The target was D-lactate dehydratase from leotiomyceta.

Target sequence: MFDLVQDKDSLKLIEEFYKAGKTVAAVCHGPVVFVNVTVDGKPLLEGRRATGFSNAEEDAVGLTEVMPVLLEDEVKRVGGNYVKAEQLWKEMVVVDGQIITGQNPASAQGVGVALATAVG

Starting minibinder sequence: NRRRRRRLARLLLRILRRLRRARRPGYHHYRDEDGDITVHVVVRPHDNARVRHVHAIIPVTVGGAEPDALMIVDFFFPRRHRHQ

The two are predicted to dock like this:
């Protein structure tokens, strides 16, 4: 988690793909990398629907106390519209233009399908 | 092309399943049957005393020379003495 939040290579790569009109997708904790991406001075996720590993899911796996930030909170902090499934571990895939996010491991197939649709 | 989309989706799911078990850094190259789809996977595991972390950067190319999409995957698994 720490390395992702501060990984300049991943941040730069996401910005480059997004500016080129290309799809960017992330699963589970991967959306935390999107939180710190800016495009033309604005947070990438501002005003966007997105998901990621929920606070309740962090609690359920015992990660809350060891994570530097909580992804659900971070999406909201940057002005994103965080979306999650009604029940833990249920599939939730959000597509908002070029941005595809999946909440948890159960969402991995759905993210793959959404990405395949976007590039096909 | 519905058939191509299904192949890509299955390939990505297979990659994601393998990443849950990844323990070493790696670079992998996948192509579909027709060579029309190329997926690169850069795996960067980073473990510490409290968590096992798998980070993967996955550029996806369909039909061309340059990637058309990027997928970022992160899995965190807590480390516990009672679980193997």
């Amino acid at each position: 988690m720490f390395d992702l939040v501060q990984d300049k290579d991943s941040l730069k790569l996401i910005e480059e793909f997004y500016k080129a009109g290309k799809t960017v997708a992330a699963v589970c904790h991967g959306p935390v990398v999107f939180v710190n991406v800016t495009v033309d001075g604005k947070p990438l996720l501002e005003g966007r629907r997105a998901t990621g590993f929920s606070n309740a899911e962090e609690d359920a796996v015992g990660l809350t106390e060891v994570m530097p930030v909580l992804l659900e909170d971070e999406v909201k902090r940057v002005g994103g519209n965080y979306v999650k499934a009604e029940q833990l571990w249920k599939e939730m895939v959000v597509v908002d233009g070029q941005i595809i996010t999946g909440q948890n491991p159960a969402s991995a197939q759905g993210v793959g399908v959404a990405l395949a649709t976007a590039v096909g | 092309n519905r058939r191509r989309r299904r192949r890509l989706a299955r390939l990505l799911l297979r990659i994601l399943r393998r990443l849950r078990r990844a323990r070493r850094p790696g670079y992998h190259h996948y192509r579909d049957e027709d060579g029309d789809i190329t997926v690169h996977v850069v795996v960067r595991p980073h473990d510490n005393a409290r968590v096992r972390h798998v980070h993967a950067i996955i550029p996806v190319t369909v039909g061309g020379a340059e990637p058309d999409a990027l997928m970022i995957v992160d899995f965190f698994f807590p480390r516990r003495h009672r679980h193997q």

Every structure and outcome here came from comparing computed predictions, and none was measured.

## Mutant 1: Phe75Arg

With Phe75Arg in place, the binder was predicted to bind about as well as the starting design, which stayed the baseline (the best design so far). Position 75, on the binder's fourth strand, lay against target Cys28 with either side chain. Arginine's long hydrocarbon stem may have stood in for the ring.

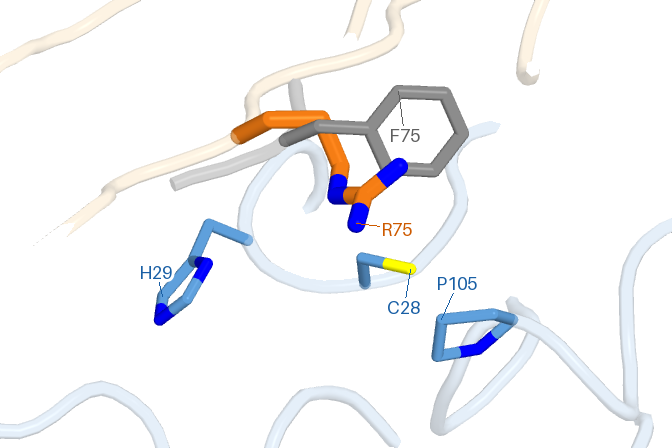
Phe75Arg, with the old side chain in gray, the new one in orange, and target Cys28, His29 and Pro105 in blue. These views use one predicted model apiece and draw its polar contacts as dashes; some don't hold up in repeat predictions, and the text doesn't count them.

## Mutant 2: Arg4Glu, His55Phe, Pro67Gln

The mutant combining Arg4Glu, His55Phe and Pro67Gln was predicted to bind far more weakly than the baseline. It could not be placed reliably on the target, leaving only the old contacts as clues.

Arg4, on the first helix, had grazed target Gly120, and His55, on the third strand, had rested on target Leu4. The loop residue Pro67 had sat against target Phe17 while its backbone hydrogen-bonded to target Lys22. Losing that rigid proline may have unsettled the approach to the fourth strand, but no single edit could be blamed.

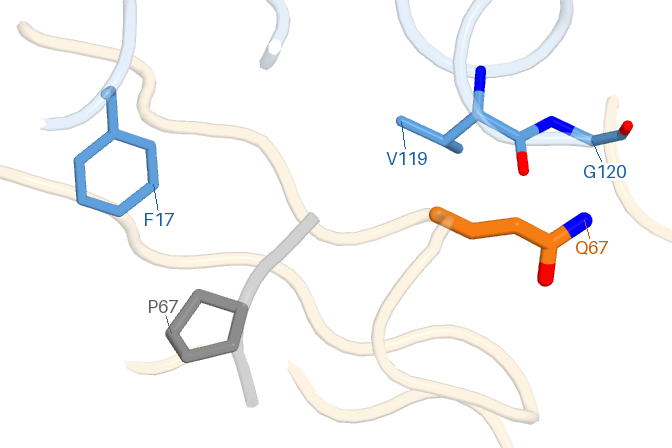
Pro67Gln laid onto the earlier design's pose, near target Phe17, Val119 and Gly120.

## Mutant 3: Leu12Phe, Ala69Val, Phe76Leu

Leu12Phe, Ala69Val and Phe76Leu left the binder's predicted hold looser than the baseline's. On the helix, Phe12 kept leucine's contacts with target Gly112 and Leu115. On the fourth strand, Val69 kept target Thr23 and Leu115 and added Val119, while Leu76 held target His29 and Met67 but gave up Met1 and Leu63.

Binder Val60 also lost touch with target Leu115. Enlarging two side chains around that leucine may have crowded the patch, although the edit at 76 could have contributed.

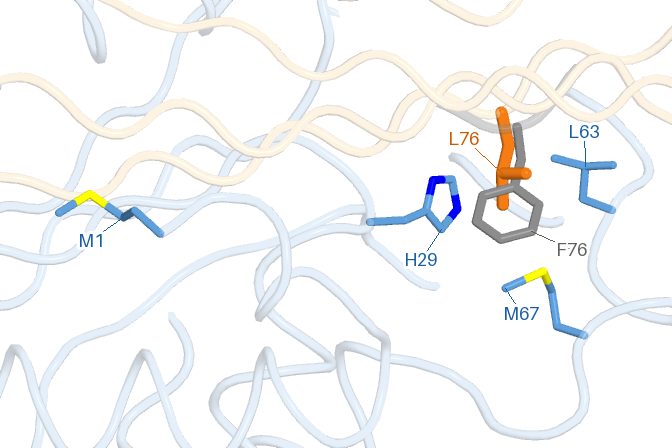
Phe76Leu beside target Met1, His29, Leu63 and Met67.

## Mutant 4: Val60His, Phe76Leu

Val60His and Phe76Leu together severely undermined the modelled interaction, and no trustworthy bound arrangement emerged. In the baseline, Val60 on the third strand had touched target Leu115, and Phe76 had reached target Met1, His29, Leu63 and Met67. A larger, polar histidine was plausibly a poor neighbor for the greasy Leu115, but its effect was not separated from the loss of the ring at 76.

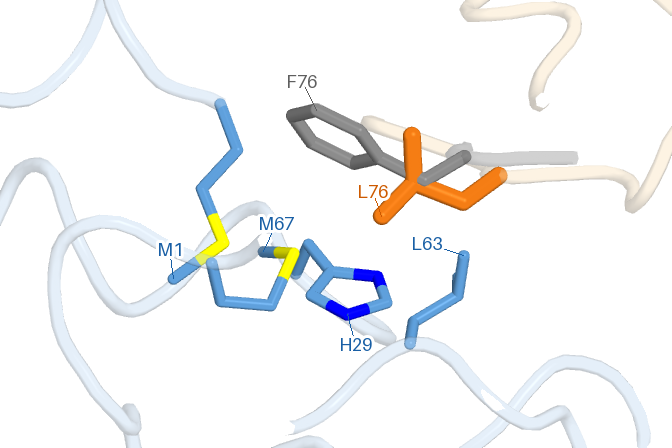
Phe76Leu, with target Met1, His29, Leu63 and Met67 drawn.

## Mutant 5: Leu12Lys, Phe76Val

In the Leu12Lys and Phe76Val mutant, predicted binding was weaker than in the baseline. Lys12 still met target Gly112 but no longer Leu115, and the neighboring binder Leu13 came away from target Gln109. Val76 retained target His29, Leu63 and Met67, losing Met1. Putting a charge on the helix's nonpolar face was a likely cost, though neither edit was tested alone.

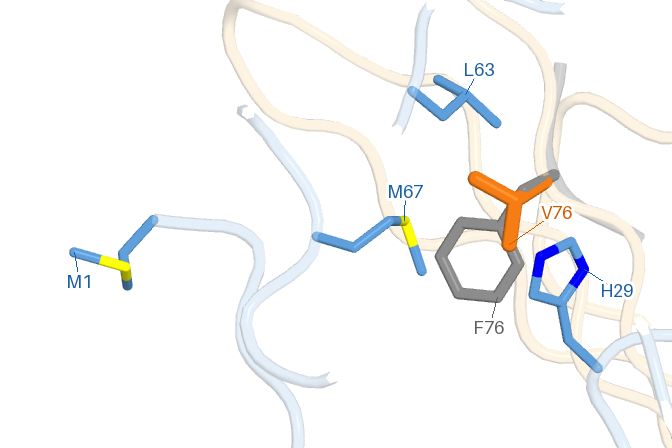
Phe76Val near target Met1, His29, Leu63 and Met67.

## Mutant 6: Leu8Gln

With Leu8Gln alone, the binder was expected to bind far worse. Glutamine still touched target Ala116 from the helix, as leucine had. Elsewhere, binder Val60 lost target Leu115, and binder His55 and Asp74 lost target Leu4.

Because this was a single edit, the cost belonged to position 8. A polar amide tucked against alanine's methyl group gives up water without gaining a hydrogen bond in return, which may explain why keeping the contact was not enough.

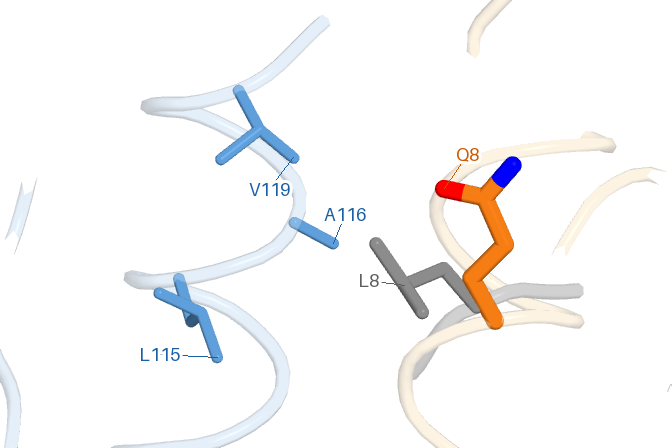
Leu8Gln beside target Leu115, Ala116 and Val119.

## Mutant 7: His55Gln, Phe76Ile

The mutant carrying His55Gln and Phe76Ile was predicted to bind more tightly, and it became the new baseline. Gln55 gave up histidine's contact with target Leu4 and found no lasting replacement, while Ile76 kept only target His29. Binder Ile72 gained target Val33, but binder Leu70 lost target Ile14.

These mostly thinner contacts did not explain the gain. Isoleucine's branched side chain generally suits a strand, which might have helped, but either edit could have been responsible.

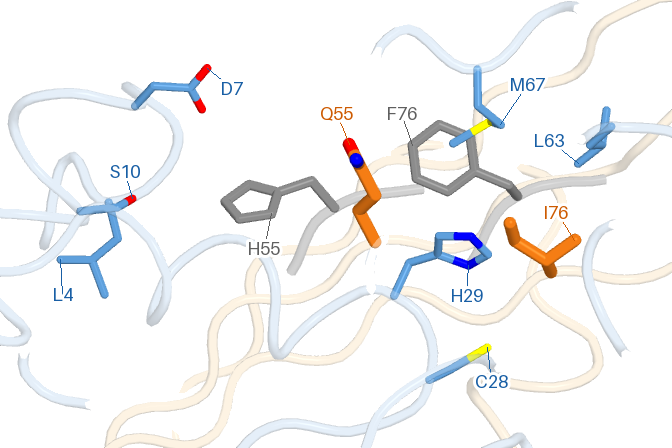
Phe76Ile and His55Gln, with target Leu4, Asp7, Ser10, Cys28, His29, Leu63 and Met67.

## Mutant 8: Ala9Val, Ile76Pro

Ala9Val and Ile76Pro left the computed hold about as it was, and neither was kept. On the helix, Ala9 had only brushed target Ala116, whereas Val9 settled against target Val113. Pro76 added target Cys28, Phe53 and Leu63 to His29, and binder Arg44 formed a salt bridge with target Asp7.

Meanwhile, binder Arg5 and Leu12 lost target Gly120 and Leu115, respectively. Gains and losses may have cancelled out.

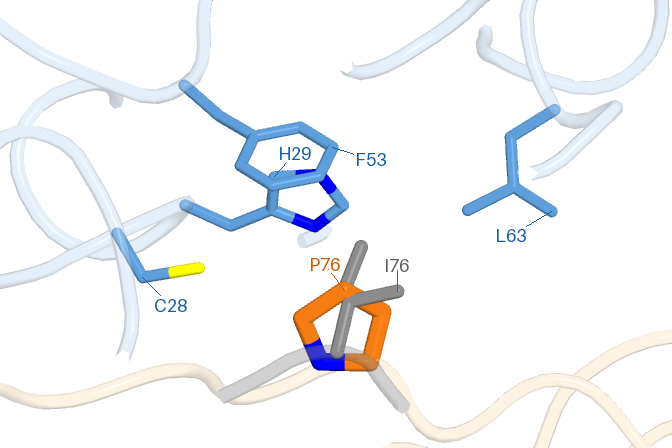
Ile76Pro among target Cys28, His29, Phe53 and Leu63.

## Mutant 9: Leu8Val, Leu12Asn

Leu8Val and Leu12Asn weakened the predicted interaction. Val8 remained against target Ala116, but Asn12 kept only target Gly112 and lost Leu115. Both edits removed nonpolar surface from the same face of the binder's helix, so a poorer fit to the target's helix was a reasonable inference. How they shared the cost remained unknown.

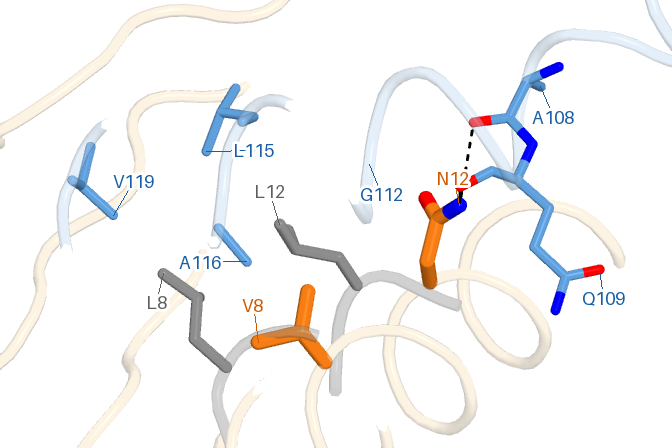
Leu12Asn and Leu8Val facing target Ala108, Gln109, Gly112, Leu115, Ala116 and Val119.

## Mutant 10: Asp68Pro, Ile72Val

In the Asp68Pro and Ile72Val mutant, modelled binding was far weaker than in the baseline. Both edits lay on the fourth strand, which paired with a target strand through backbone hydrogen bonds. Asp68 had only skimmed the target, while Pro68 made a backbone bond to target Thr23 and touched Val119. Val72 preserved isoleucine's backbone bonds to target Ala25 and Val27 and its contact with Val33.

Those local contacts offered no explanation for so large a drop. Farther away, binder Arg5, Val51 and Phe75 lost target Gly120, Leu63 and Pro105, respectively, while other contacts formed, so the binder may have shifted.

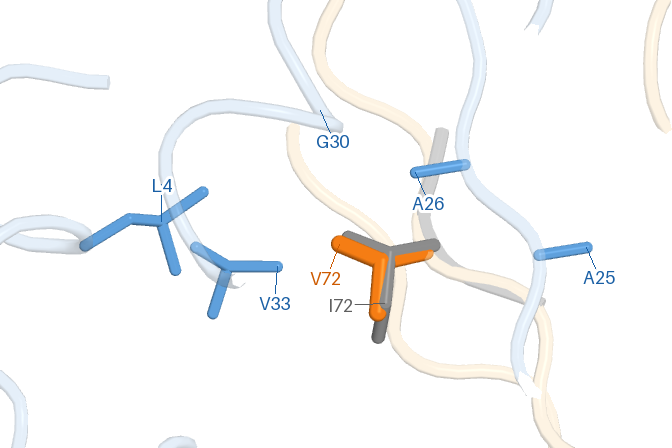
Ile72Val near target Leu4, Ala25, Ala26, Gly30 and Val33.

## Mutant 11: Glu66Lys

With Glu66Lys, the binder was predicted to bind about the same, and the baseline stood. Glu66, in a loop, had made only glancing contact with target Lys22, and Lys66 had no consistent partner. Placing like charges near each other can be costly, but this flexible side chain probably had room to turn toward water.

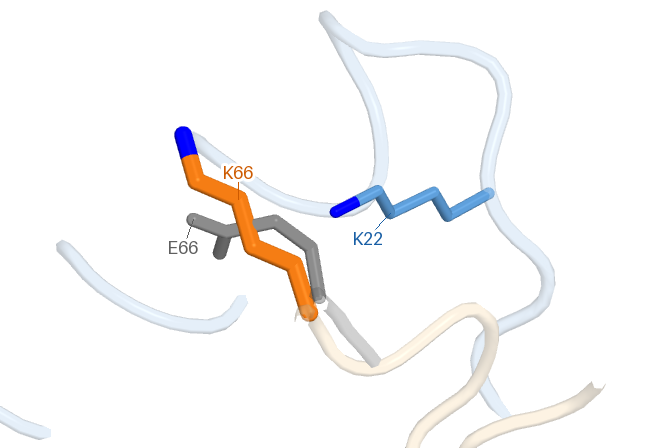
Glu66Lys and target Lys22.

## Mutant 12: Leu12Val, Ile76Thr

The mutant with Leu12Val and Ile76Thr was computed to bind more weakly than the baseline. The shorter Val12 reached target Gly112 but not Leu115, which binder Ala69 also lost. Thr76 touched target Leu63 and Met67 as well as His29.

Thinner packing around target Leu115 could have accounted for the result, as could a polar hydroxyl beside the target's leucine and methionine.

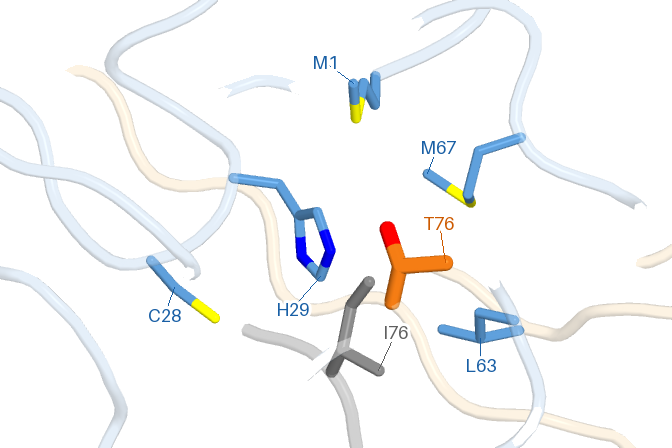
Ile76Thr with target Met1, Cys28, His29, Leu63 and Met67.

## Mutant 13: His53Arg

His53Arg made the binder's predicted hold tighter and was carried into the baseline. By this stage His53, on the third strand, had no persistent contact with the target, and Arg53 merely grazed target His29. Elsewhere, binder Asp68 gained a backbone hydrogen bond with target Thr23, while binder Ile72 lost target Val33.

The gain belonged to this single edit, but its mechanism was unclear. With so little direct contact, arginine may have acted by changing how the binder's sheet sat against the target.

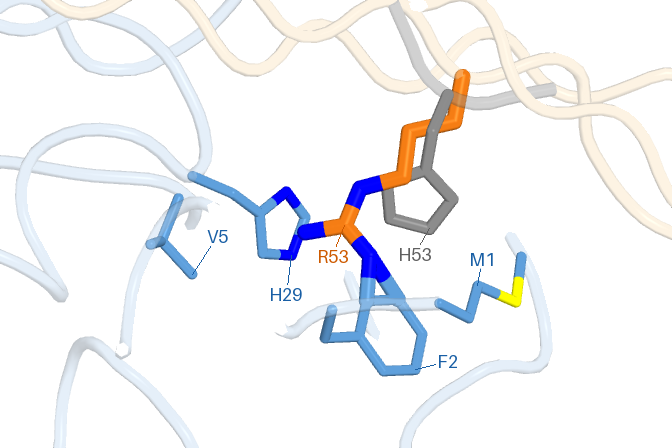
His53Arg near target Met1, Phe2, Val5 and His29.

## Mutant 14: Arg50Ala, Met71Phe

Arg50Ala and Met71Phe left the modelled strength of the interaction essentially undisturbed, and both were dropped. Loop position 50 traded a hydrogen bond to the backbone of target Gly62 for a nonpolar contact with target Val66. On the fourth strand, Phe71 kept methionine's contacts with target Ala25 and Leu115 and added Ala26, Val27 and Val111.

However, binder Leu12 lost target Leu115, and binder Asp74 lost a backbone bond to target Val27. The ring apparently fitted, but any benefit may have been offset.

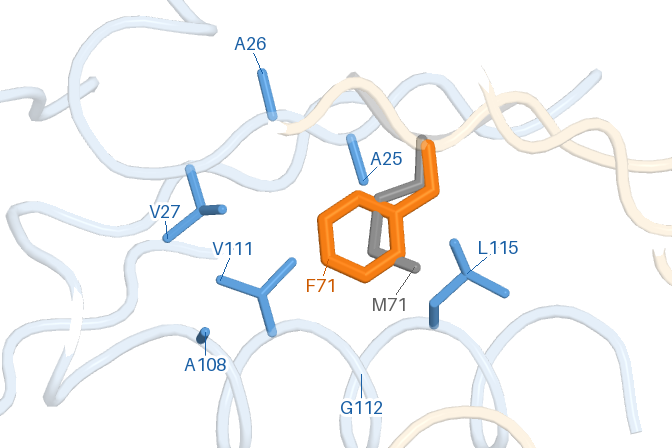
Met71Phe among target Ala25, Ala26, Val27, Ala108, Val111, Gly112 and Leu115.

## Mutant 15: Pro59Arg, Met71Leu, Val73Ala

In the mutant with Pro59Arg, Met71Leu and Val73Ala, predicted binding was stronger, and all three edits joined the baseline. Leu71 kept target Ala25 and Leu115 and added Ala26. Ala73 drew back from target Val27, where valine had rested. On the third strand, Arg59 lightly touched target Leu13, whereas proline had had no regular partner.

Binder Ala9, Leu13 and Val62 also gained target Val113, Ala108 and Val119, respectively, suggesting closer seating along the target's helix. Removing a proline from a strand or reshaping the side chains at 71 and 73 could each have allowed that.

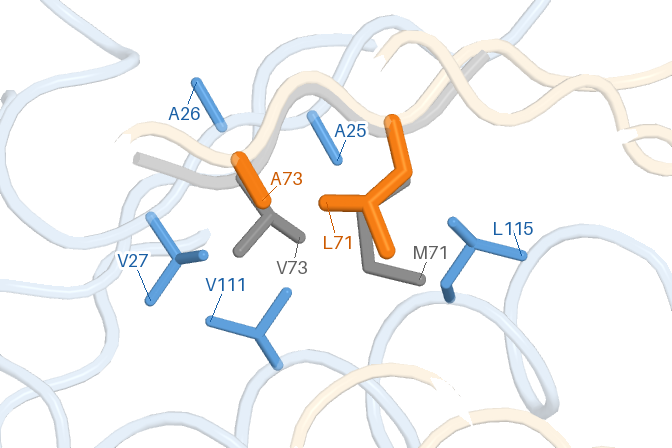
Met71Leu and Val73Ala beside target Ala25, Ala26, Val27, Val111 and Leu115.

## Mutant 16: Asn48Thr

With Asn48Thr in place, the binder was expected to bind much as before, so the edit was not retained. Neither side chain at this second-strand position engaged the target in a lasting way, which probably explained why swapping one small polar residue for another mattered so little.

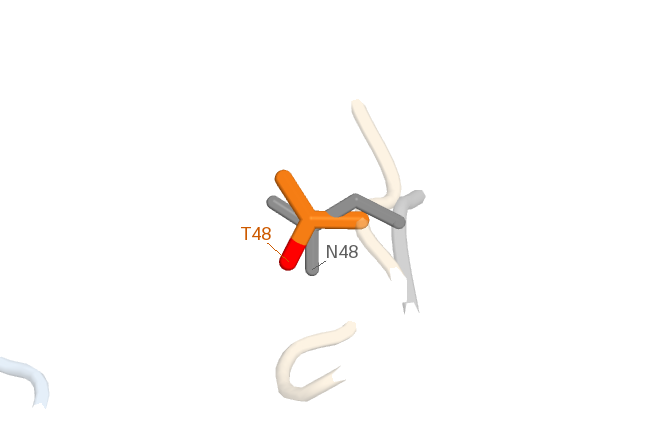
Asn48Thr, with no target residue close enough to be drawn.

## Mutant 17: Leu13Asn, Ile57Leu, Arg80His

The mutant combining Leu13Asn, Ile57Leu and Arg80His was predicted to bind about as tightly as the baseline, which stayed unchanged. On the binder's helix, Asn13 kept target Gln109 but lost Ala108. On the third strand, position 57 switched from target Leu4 to target Leu13, and loop position 80 had no stable contact before or after. Asparagine may have been tolerable at 13 because its remaining neighbor was also polar.

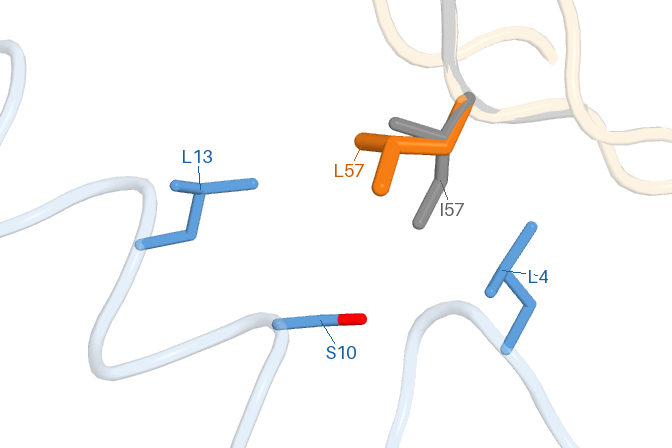
Ile57Leu near target Leu4, Ser10 and Leu13.

## What this target wanted from a binder

The best design overall was mutant 15, carrying His53Arg, His55Gln, Pro59Arg, Met71Leu, Val73Ala and Phe76Ile. It was predicted to bind far better than the starting design, with a confidently modelled interface.

Final sequence: NRRRRRRLARLLLRILRRLRRARRPGYHHYRDEDGDITVHVVVRPHDNARVRRVQAIIRVTVGGAEPDALLIADFIFPRRHRHQ

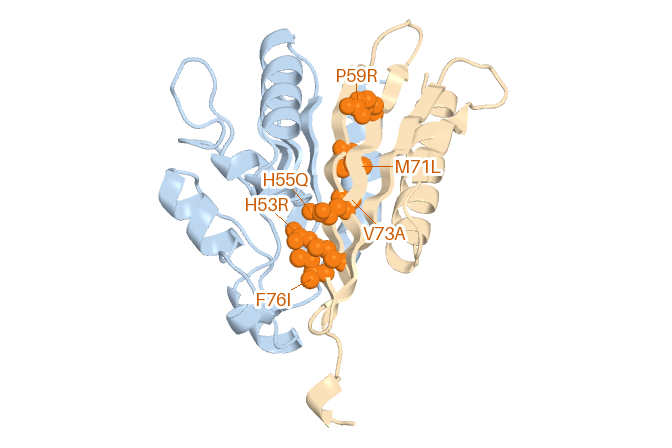
The whole final complex, with the target in pale blue, the binder in pale orange, and side chains that differ from the start as orange spheres.

The predictions favored a binder that extended the target's sheet. Binder Asp68, Leu70, Ile72 and Asp74 made backbone hydrogen bonds along target Thr23, Ala25, Val27 and His29. Nonpolar side chains covered both faces of this seam: binder Leu70 and Ile72 met the patch of target Leu13, Ile14, Phe17 and Val33, while binder Ala69 and Leu71 joined Val60 around target Leu115.

On the binder's helix, the predictions favored leucine at 8 and 12, facing target Ala116, Gly112 and Leu115. Glutamine at 8 was the clearest thing to avoid. Every mutant that replaced Leu12 also fared worse, though always alongside other edits, and losing its contact with Leu115 was not always costly. Pro67Gln, Val60His and the pairing of Asp68Pro with Ile72Val each appeared in mutants with large predicted losses, which argued for keeping the original residues there.

Toward the edges, arginine at 53 was favored on its own, while Gln55 with Ile76, and Arg59 with Leu71 and Ala73, were favored only as groups. Positions 48, 66 and 75 tolerated the edits tried. Overall, the predictions favored a paired strand flanked by well-fitted nonpolar side chains, and simply adding contacts did not reliably help.